Designing a minibinder against an Immunity 22 family protein

A tyrosine on a loop of the target, an Immunity 22 family protein from Streptococcus, offers a binder both an aromatic ring to lean on and a backbone to hydrogen-bond with. Around it lie other loops, strands and helices. All structures and binding effects here are computed rather than measured, and they may be mistaken.

The target sequence, possibly one domain of the protein: METENTVSIWVGNFASREELDTYIDLRYDDDGEIVSSKFYDAFQIDIDDIDEYLIEKEYLDSRFLNVYDHLIGASYADVVMDNLKKIEDDLAIPESNAIILLYNYKYCGQVKEQPNIKFIATVNYR

The starting binder, 88 residues long: GEAAERFFEVVKSELSELGPEEPIKLKEAVREREPESFEEVRRTFREALARDYPDVLARLEEAAAALGVTDEEVGRAYARFALPSLAR

Modelled complex:
């Protein structure tokens, strides 16, 4: 659901940056039509609710880091980390080598986890 | 040091006022150049800001001079934002 001032956060494990990109990137076919990716299909996300310019992702090759290590370079890192810390006792956050951030989007879907990726939370970034 | 951390706080403050779309675009522009050093990050980030946000660049460069941070420290601060794998 498109929701201003929120960010929805996933962490995951991918074999490469290219695998992460292929998993989440929205693409346009030769006719100019948007093509969904596995990420949106897996989490049942309506891509009409997604602003492609508000997708932030990071891959750290061969590392398994906690979510806060990934968030250091995020666009609103301090606010997002502070708000995530307020609820972290209610969360089980696995170590990961990748993070996905969808800004101005509140994830309300039923699917919380796939074999390689887990929805963590939606928090305010501003 | 203390000056470098203060400078990074200025970077975050300036970028947060642009909204979420513009910081993400700046990060992607830097990453497309595949920089391998803090100097390359500094130069690439500076070029992206000069193109689209010259007033922001001017304030950042004024802050860097006022705080006495070096070009490498500026590049490290930009990398903490745009290329955290390099900044570690």
């Amino acid at each position: 659901m498109e929701t201003e001032n929120t960010v929805s956060i996933w962490v995951g494990n991918f074999a490469s940056r290219e695998e992460l990109d292929t998993y989440i990137d929205l693409r346009y076919d030769d006719d100019g039509e948007i093509v969904s990716s596995k990420f949106y299909d897996a989490f049942q996300i309506d891509i009409d609710d997604i602003d492609e310019y508000l997708i932030e992702k990071e891959y750290l090759d061969s590392r398994f880091l906690n979510v806060y290590d990934h968030l250091i370079g995020a666009s609103y890192a301090d606010v997002v980390m502070d708000n995530l810390k307020k609820i972290e006792d209610d969360l089980a956050i696995p170590e990961s080598n990748a993070i996905i951030l969808l800004y101005n989007y509140k994830y309300c879907g039923q699917v919380k986890e796939q074999p390689n990726i887990k929805f963590i939370a939606t928090v305010n970034y501003r | 040091g203390e000056a470098a951390e203060r400078f990074f706080e200025v970077v975050k403050s300036e970028l947060s006022e642009l909204g979420p779309e513009e910081p993400i675009k700046l990060k992607e522009a830097v990453r497309e150049r595949e920089p391998e050093s803090f100097e390359e990050v500094r130069r690439t980030f500076r070029e992206a800001l000069a193109r689209d946000y010259p007033d922001v660049l001017a304030r950042l460069e004024e802050a860097a001079a006022a705080l006495g941070v070096t070009d490498e420290e500026v590049g490290r601060a930009y990398a903490r934002f745009a290329l955290p794998s390099l900044a570690r």

Each candidate carries mutations in the binder and is compared with the reference, the best design up to that point.

True or false: Arg80→His + Ser85→His + Arg88→Lys would boost affinity? False; predicted affinity goes down. Near the binder's end, Arg80 grazes target Ile72 and Gly73, Ser85 grazes target Leu60, and Arg88 sits near a like charge, target Arg63. The candidate cannot be placed reliably, so the cause is unclear.

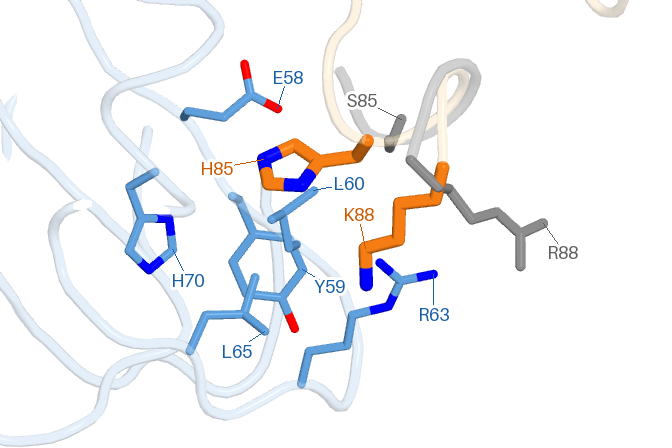
Arg88→Lys and Ser85→His, overlaid on the earlier pose near target Leu60 and Arg63, with old side chains gray, new ones orange and target residues blue. In every panel, a dashed line is a polar contact in that particular model; the text goes by what most predictions agree on, which may be fewer bonds.

True or false: Lys25→Glu + Lys27→Arg + Pro84→Arg binds less tightly than the reference? True, as modelled. Binder Lys25 has no lasting contact, but Lys27 forms a salt bridge with target Glu56 and a hydrogen bond to the Gly73 backbone, while binder Pro84 rests on target Glu58. Disturbing these may matter, though the new pose is too uncertain to tell.

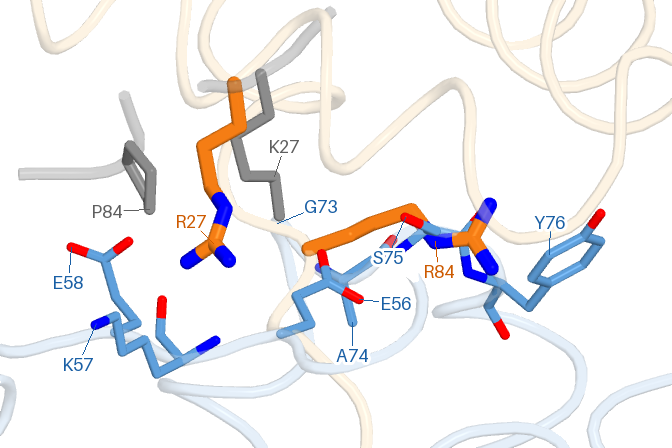
Pro84→Arg and Lys27→Arg, overlaid on the earlier pose near target Glu56, Glu58 and Gly73.

Can you tell whether Leu15→Glu + Arg80→Tyr + Phe81→Tyr improves or worsens binding? The prediction is that it worsens it. Leu15, in the binder's first helix, makes no steady target contact, and the other two only skim the target. No dependable pose emerges; added polarity might unsettle the binder's own packing.

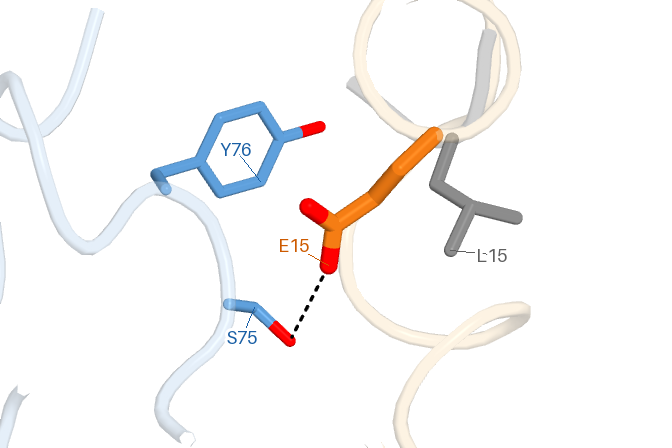
Leu15→Glu, with target Ser75 and Tyr76.

Is the Arg31→Ile candidate a weaker or stronger partner? Weaker, by prediction. Arg31, in the binder's second helix, pairs with target Glu58 and hydrogen-bonds to the Lys57 backbone, despite the like charge of nearby Arg17. An isoleucine side chain can do neither, which probably explains the loss, though its placement is uncertain.

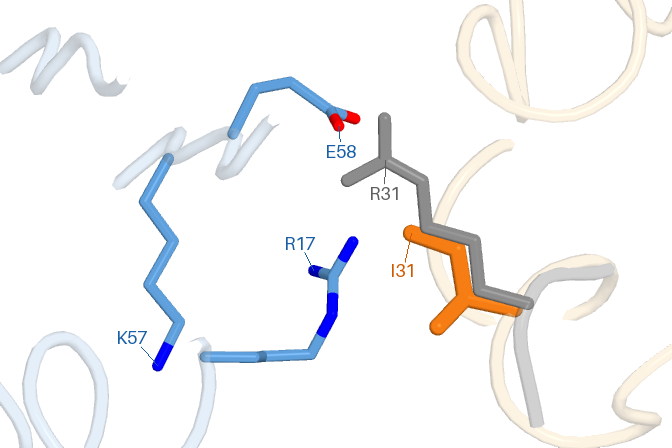
Arg31→Ile, with target Arg17, Lys57 and Glu58.

Is the binder improved by Glu9→Asp + Gly19→Asp + Lys27→Arg? It appears not; computed binding worsens. Binder Glu9 lies near the like-charged target Asp78, Gly19 makes a backbone hydrogen bond to target Tyr76, and Lys27 holds target Glu56. Without a trustworthy new pose, no single mutation can be blamed.

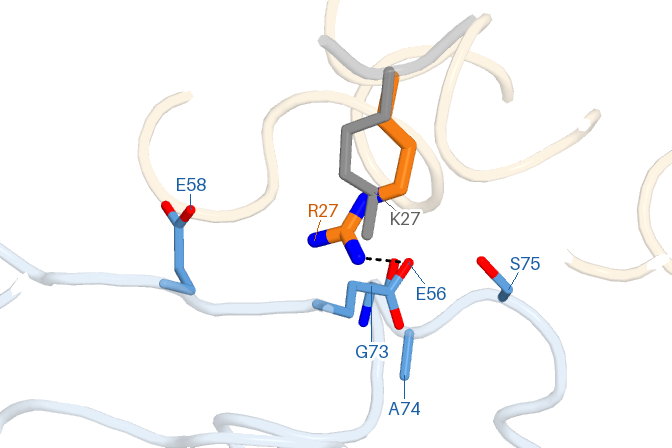
Lys27→Arg, with target Glu56 and Gly73.

True or false: Pro20→Val + Arg31→Tyr + Arg80→His would raise affinity? False; it is expected to fall. Binder Pro20 nestles against target Leu54, Tyr103 and Tyr125. Valine may fit there differently, and tyrosine cannot replace the salt bridge to target Glu58, but the candidate has no clear pose to confirm either idea.

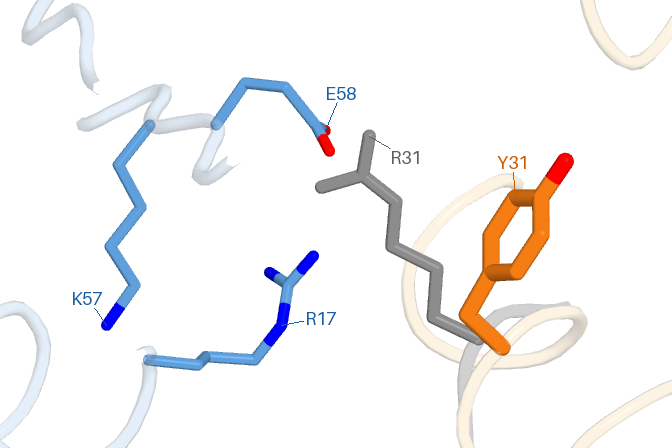
Arg31→Tyr, overlaid on the earlier pose near target Arg17 and Glu58.

True or false: Glu21→Asp + Arg31→Ile + Arg88→Tyr loosens binding? True, in the prediction. Binder Glu21 lies against target Tyr53, near the like charge of Asp51. The new arrangement is uncertain, and although replacing Arg88 removes a possible repulsion, the set includes Arg31→Ile, already unfavorable alone.

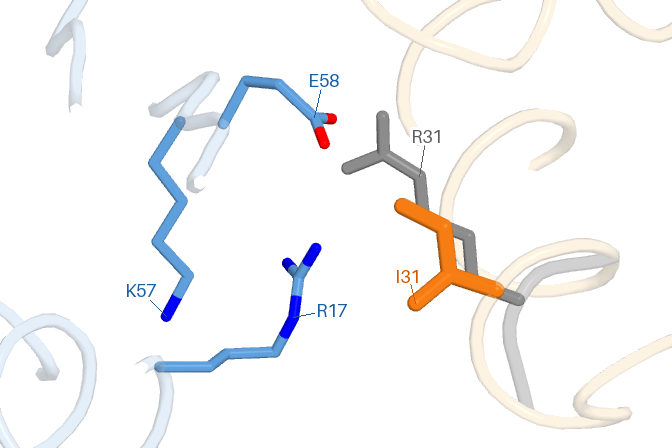
Arg31→Ile, overlaid on the earlier pose near target Lys57 and Glu58.

Does Ser16→Asp improve or worsen binding? It improves predicted binding greatly. At the end of the binder's first helix, Ser16 packs against target Tyr76 and hydrogen-bonds to it through its own backbone. Aspartate keeps both contacts and adds a hydrogen bond to the tyrosine's backbone. Binder Glu21 and Ile24 also gain packing on target Leu54 and Ile55 respectively, suggesting a better-seated interface. This becomes the reference.

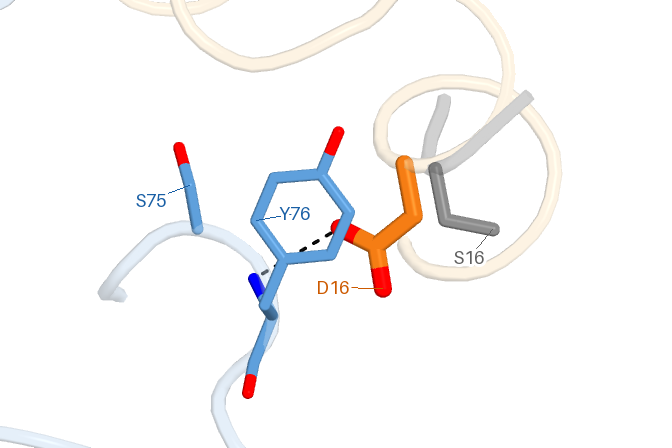
Ser16→Asp, with target Ser75 and Tyr76.

Is the Arg76→Glu candidate a weaker or stronger partner? Apparently neither, as modelled. This position in the binder's fifth helix makes no lasting target contact with either charge, which likely explains the indifference. The mutation is not kept.

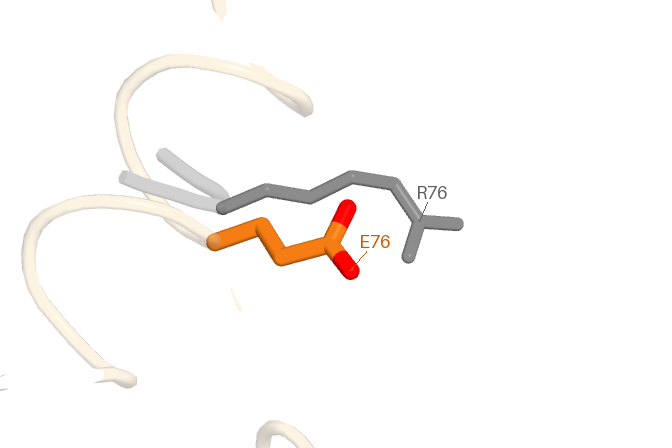
Arg76→Glu, with no target residue close enough to draw.

Is the binder improved by Gly19→Glu? The prediction says so. In the reference, this loop glycine only brushes target Tyr76 and Arg126, whereas glutamate forms a salt bridge with Arg126, the likely source of the gain. A backbone hydrogen bond to target Tyr76 also shifts from binder Asp16 to Leu18. Glu19 is carried forward.

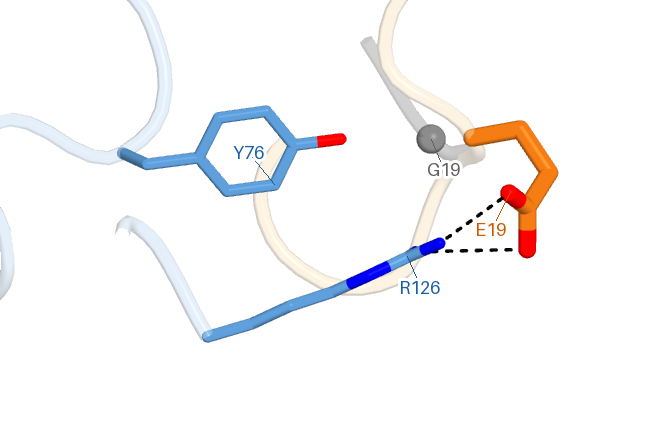
Gly19→Glu, with target Tyr76 and Arg126.

True or false: Asp16→Ser + Pro23→Ile + Arg80→Leu would boost affinity? True; computed affinity goes up. In the binder's second helix, Ile23 packs against target Ser75 and Tyr76, which proline hardly reached. Ser16 stays against Tyr76 but gives up aspartate's hydrogen bond, and Leu80 merely grazes target Gly73. Binder Phe8 now meets target Ile72 and binder Arg88 engages target Asp69, while binder Arg31 loses its bond to the target Lys57 backbone. Better nonpolar packing is a plausible reason, but no mutation is isolated. All three enter the reference.

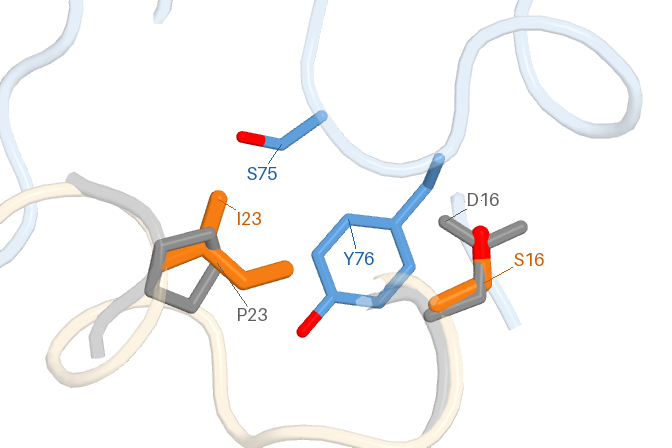
Pro23→Ile and Asp16→Ser, with target Ser75 and Tyr76.

True or false: the Leu18→Phe candidate binds less tightly than the reference? True, and the predicted drop is large. This loop residue keeps its backbone hydrogen bond to target Tyr76, yet binder Ser16, Arg31 and Arg88 lose their packing on target Tyr76, Arg17 and Asp69 respectively. The bulkier ring may shift the binder's own structure.

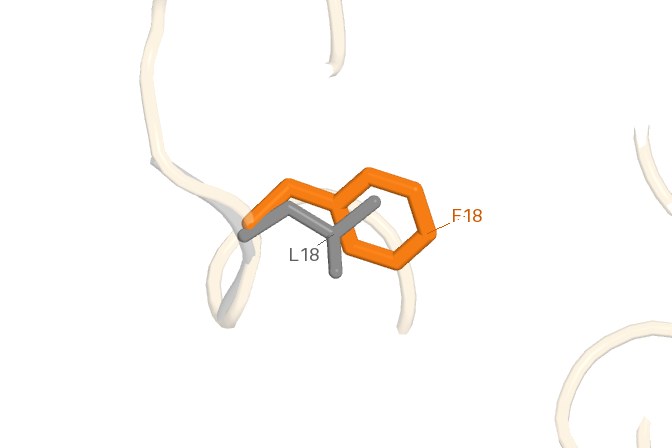
Leu18→Phe, with no target residue close enough to draw.

Can you tell whether Phe8→Ile helps or hurts binding? It hurts badly, according to the model. From the binder's first helix, Phe8 reaches target Ile72. Isoleucine makes no steady contact, and binder Arg88 no longer packs on target Asp69. Being hydrophobic seems insufficient here without the ring's reach.

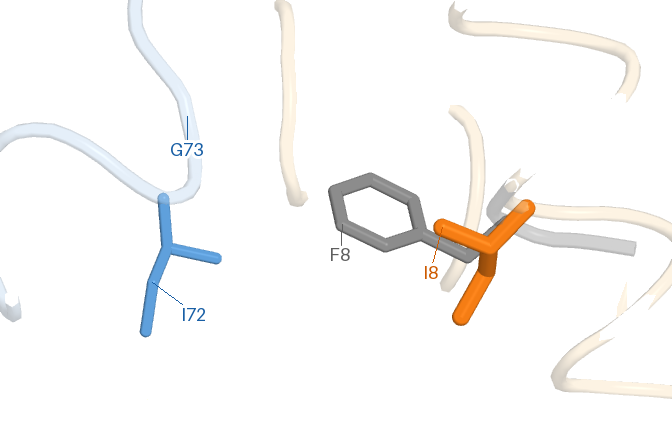
Phe8→Ile, with target Ile72 and Gly73.

Is the Ile23→Tyr candidate a weaker or stronger partner? Much weaker, by prediction. Tyrosine hydrogen-bonds to the target Gly73 backbone and packs on Ala74 and Ser75, but abandons Tyr76. Binder Phe81 gains contact with target Gly73, while binder Lys27 loses its bond there, and binder Ser16 and Lys25 leave target Tyr76 and Tyr53. The large ring seems to displace more useful contacts than it adds.

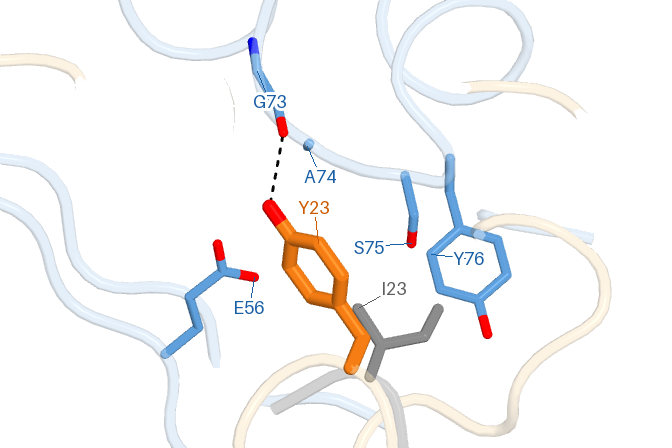
Ile23→Tyr, with target Gly73, Ala74, Ser75 and Tyr76.

Is the binder improved by Glu19→Asp + Glu21→Asp + Arg88→His? It appears not; modelled binding worsens. Binder Asp19 preserves the salt bridge to target Arg126, but the shorter Asp21 keeps target Tyr53 while losing Leu54. Binder His88 trades target Asp69 for Leu60 and Arg63. Either lost contact could contribute.

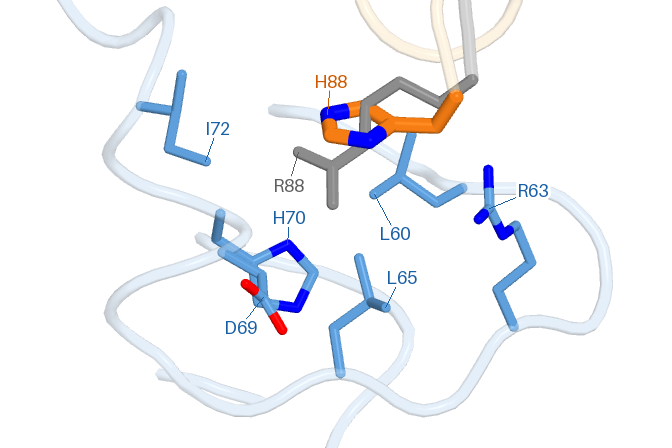
Arg88→His, with target Leu60, Arg63 and Asp69.

True or false: Leu80→Phe would raise affinity? False; predicted affinity goes down. In the binder's fifth helix, leucine just brushes target Gly73, whereas phenylalanine packs against target Ile72. The contacts do not explain why this fares worse.

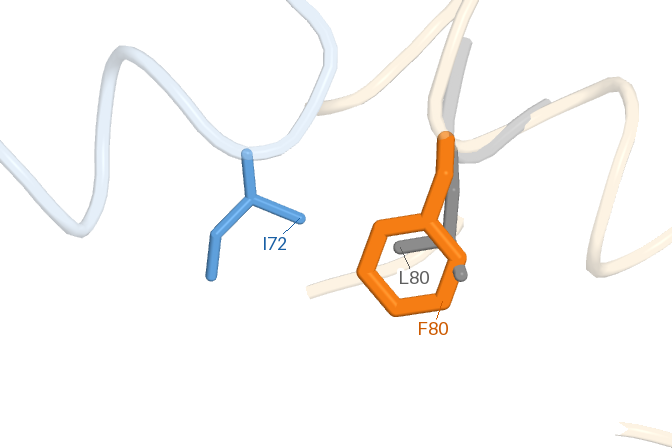
Leu80→Phe, with target Ile72.

True or false: Leu18→Ile + Arg31→Ile + Pro84→Arg binds less tightly than the reference? True, with a steep computed decline. Binder Ile18 retains the backbone bond to target Tyr76, but Ile31 loses target Glu58 and Arg17. Binder Arg84 also leaves Glu58, meeting target Gly73 and the Asp69 backbone instead. Releasing Glu58 from both positions may be costly, though the mutations are not separated.

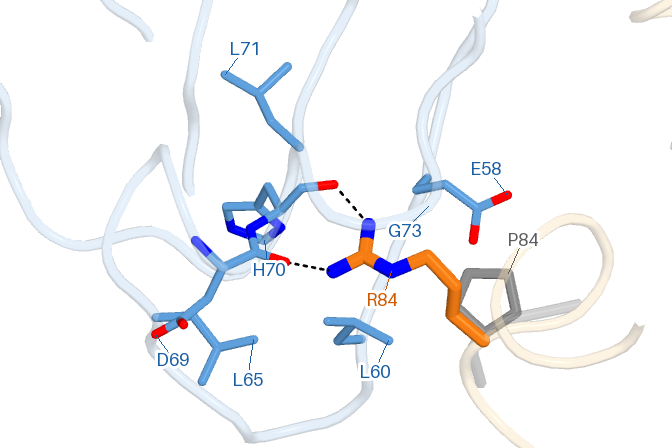
Pro84→Arg, with target Glu58, Asp69 and Gly73.

The best design overall combines Gly19→Glu + Pro23→Ile + Arg80→Leu, with position 16 back at serine. It is predicted to bind far better than the start, with a confidently modelled interface.

Its sequence: GEAAERFFEVVKSELSELEPEEIIKLKEAVREREPESFEEVRRTFREALARDYPDVLARLEEAAAALGVTDEEVGRAYALFALPSLAR

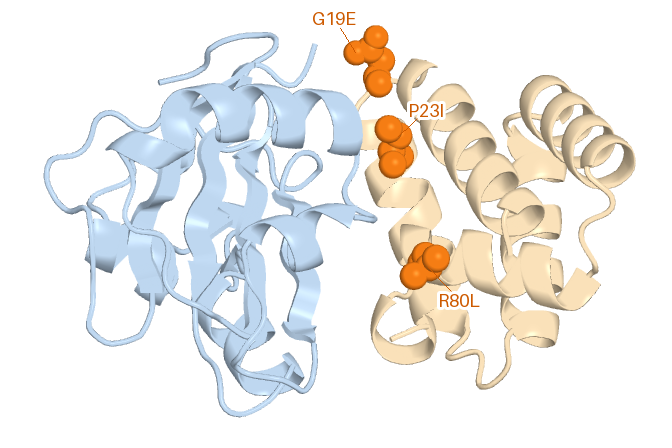
The final complex, with the target pale blue, the binder pale orange and side chains that differ from the start as orange spheres.

The predictions favor a binder that surrounds target Tyr76, with a small serine or aspartate at position 16, a backbone hydrogen bond from Leu18, and compact nonpolar side chains at Pro20 and Ile23. Binder Pro20 and Ile24 also cover target Leu54 and Tyr103, binder Glu21 and Lys25 lie against target Tyr53, and the ring of binder Phe8 reaches target Ile72.

Around this packing, they favor complementary charges: an acid at binder position 19 for target Arg126, and arginine at 31 for target Glu58. Binder Lys12 and Lys27 pair with target Asp78 and Glu56, and binder Arg88 meets target Asp69, although none of these three is tested alone.

They disfavor aromatic rings at binder positions 18, 23 and 80, shrinking Phe8 to isoleucine, and removing the charge at 31. An added contact is no guarantee of better predicted binding, especially when it comes at the expense of existing ones.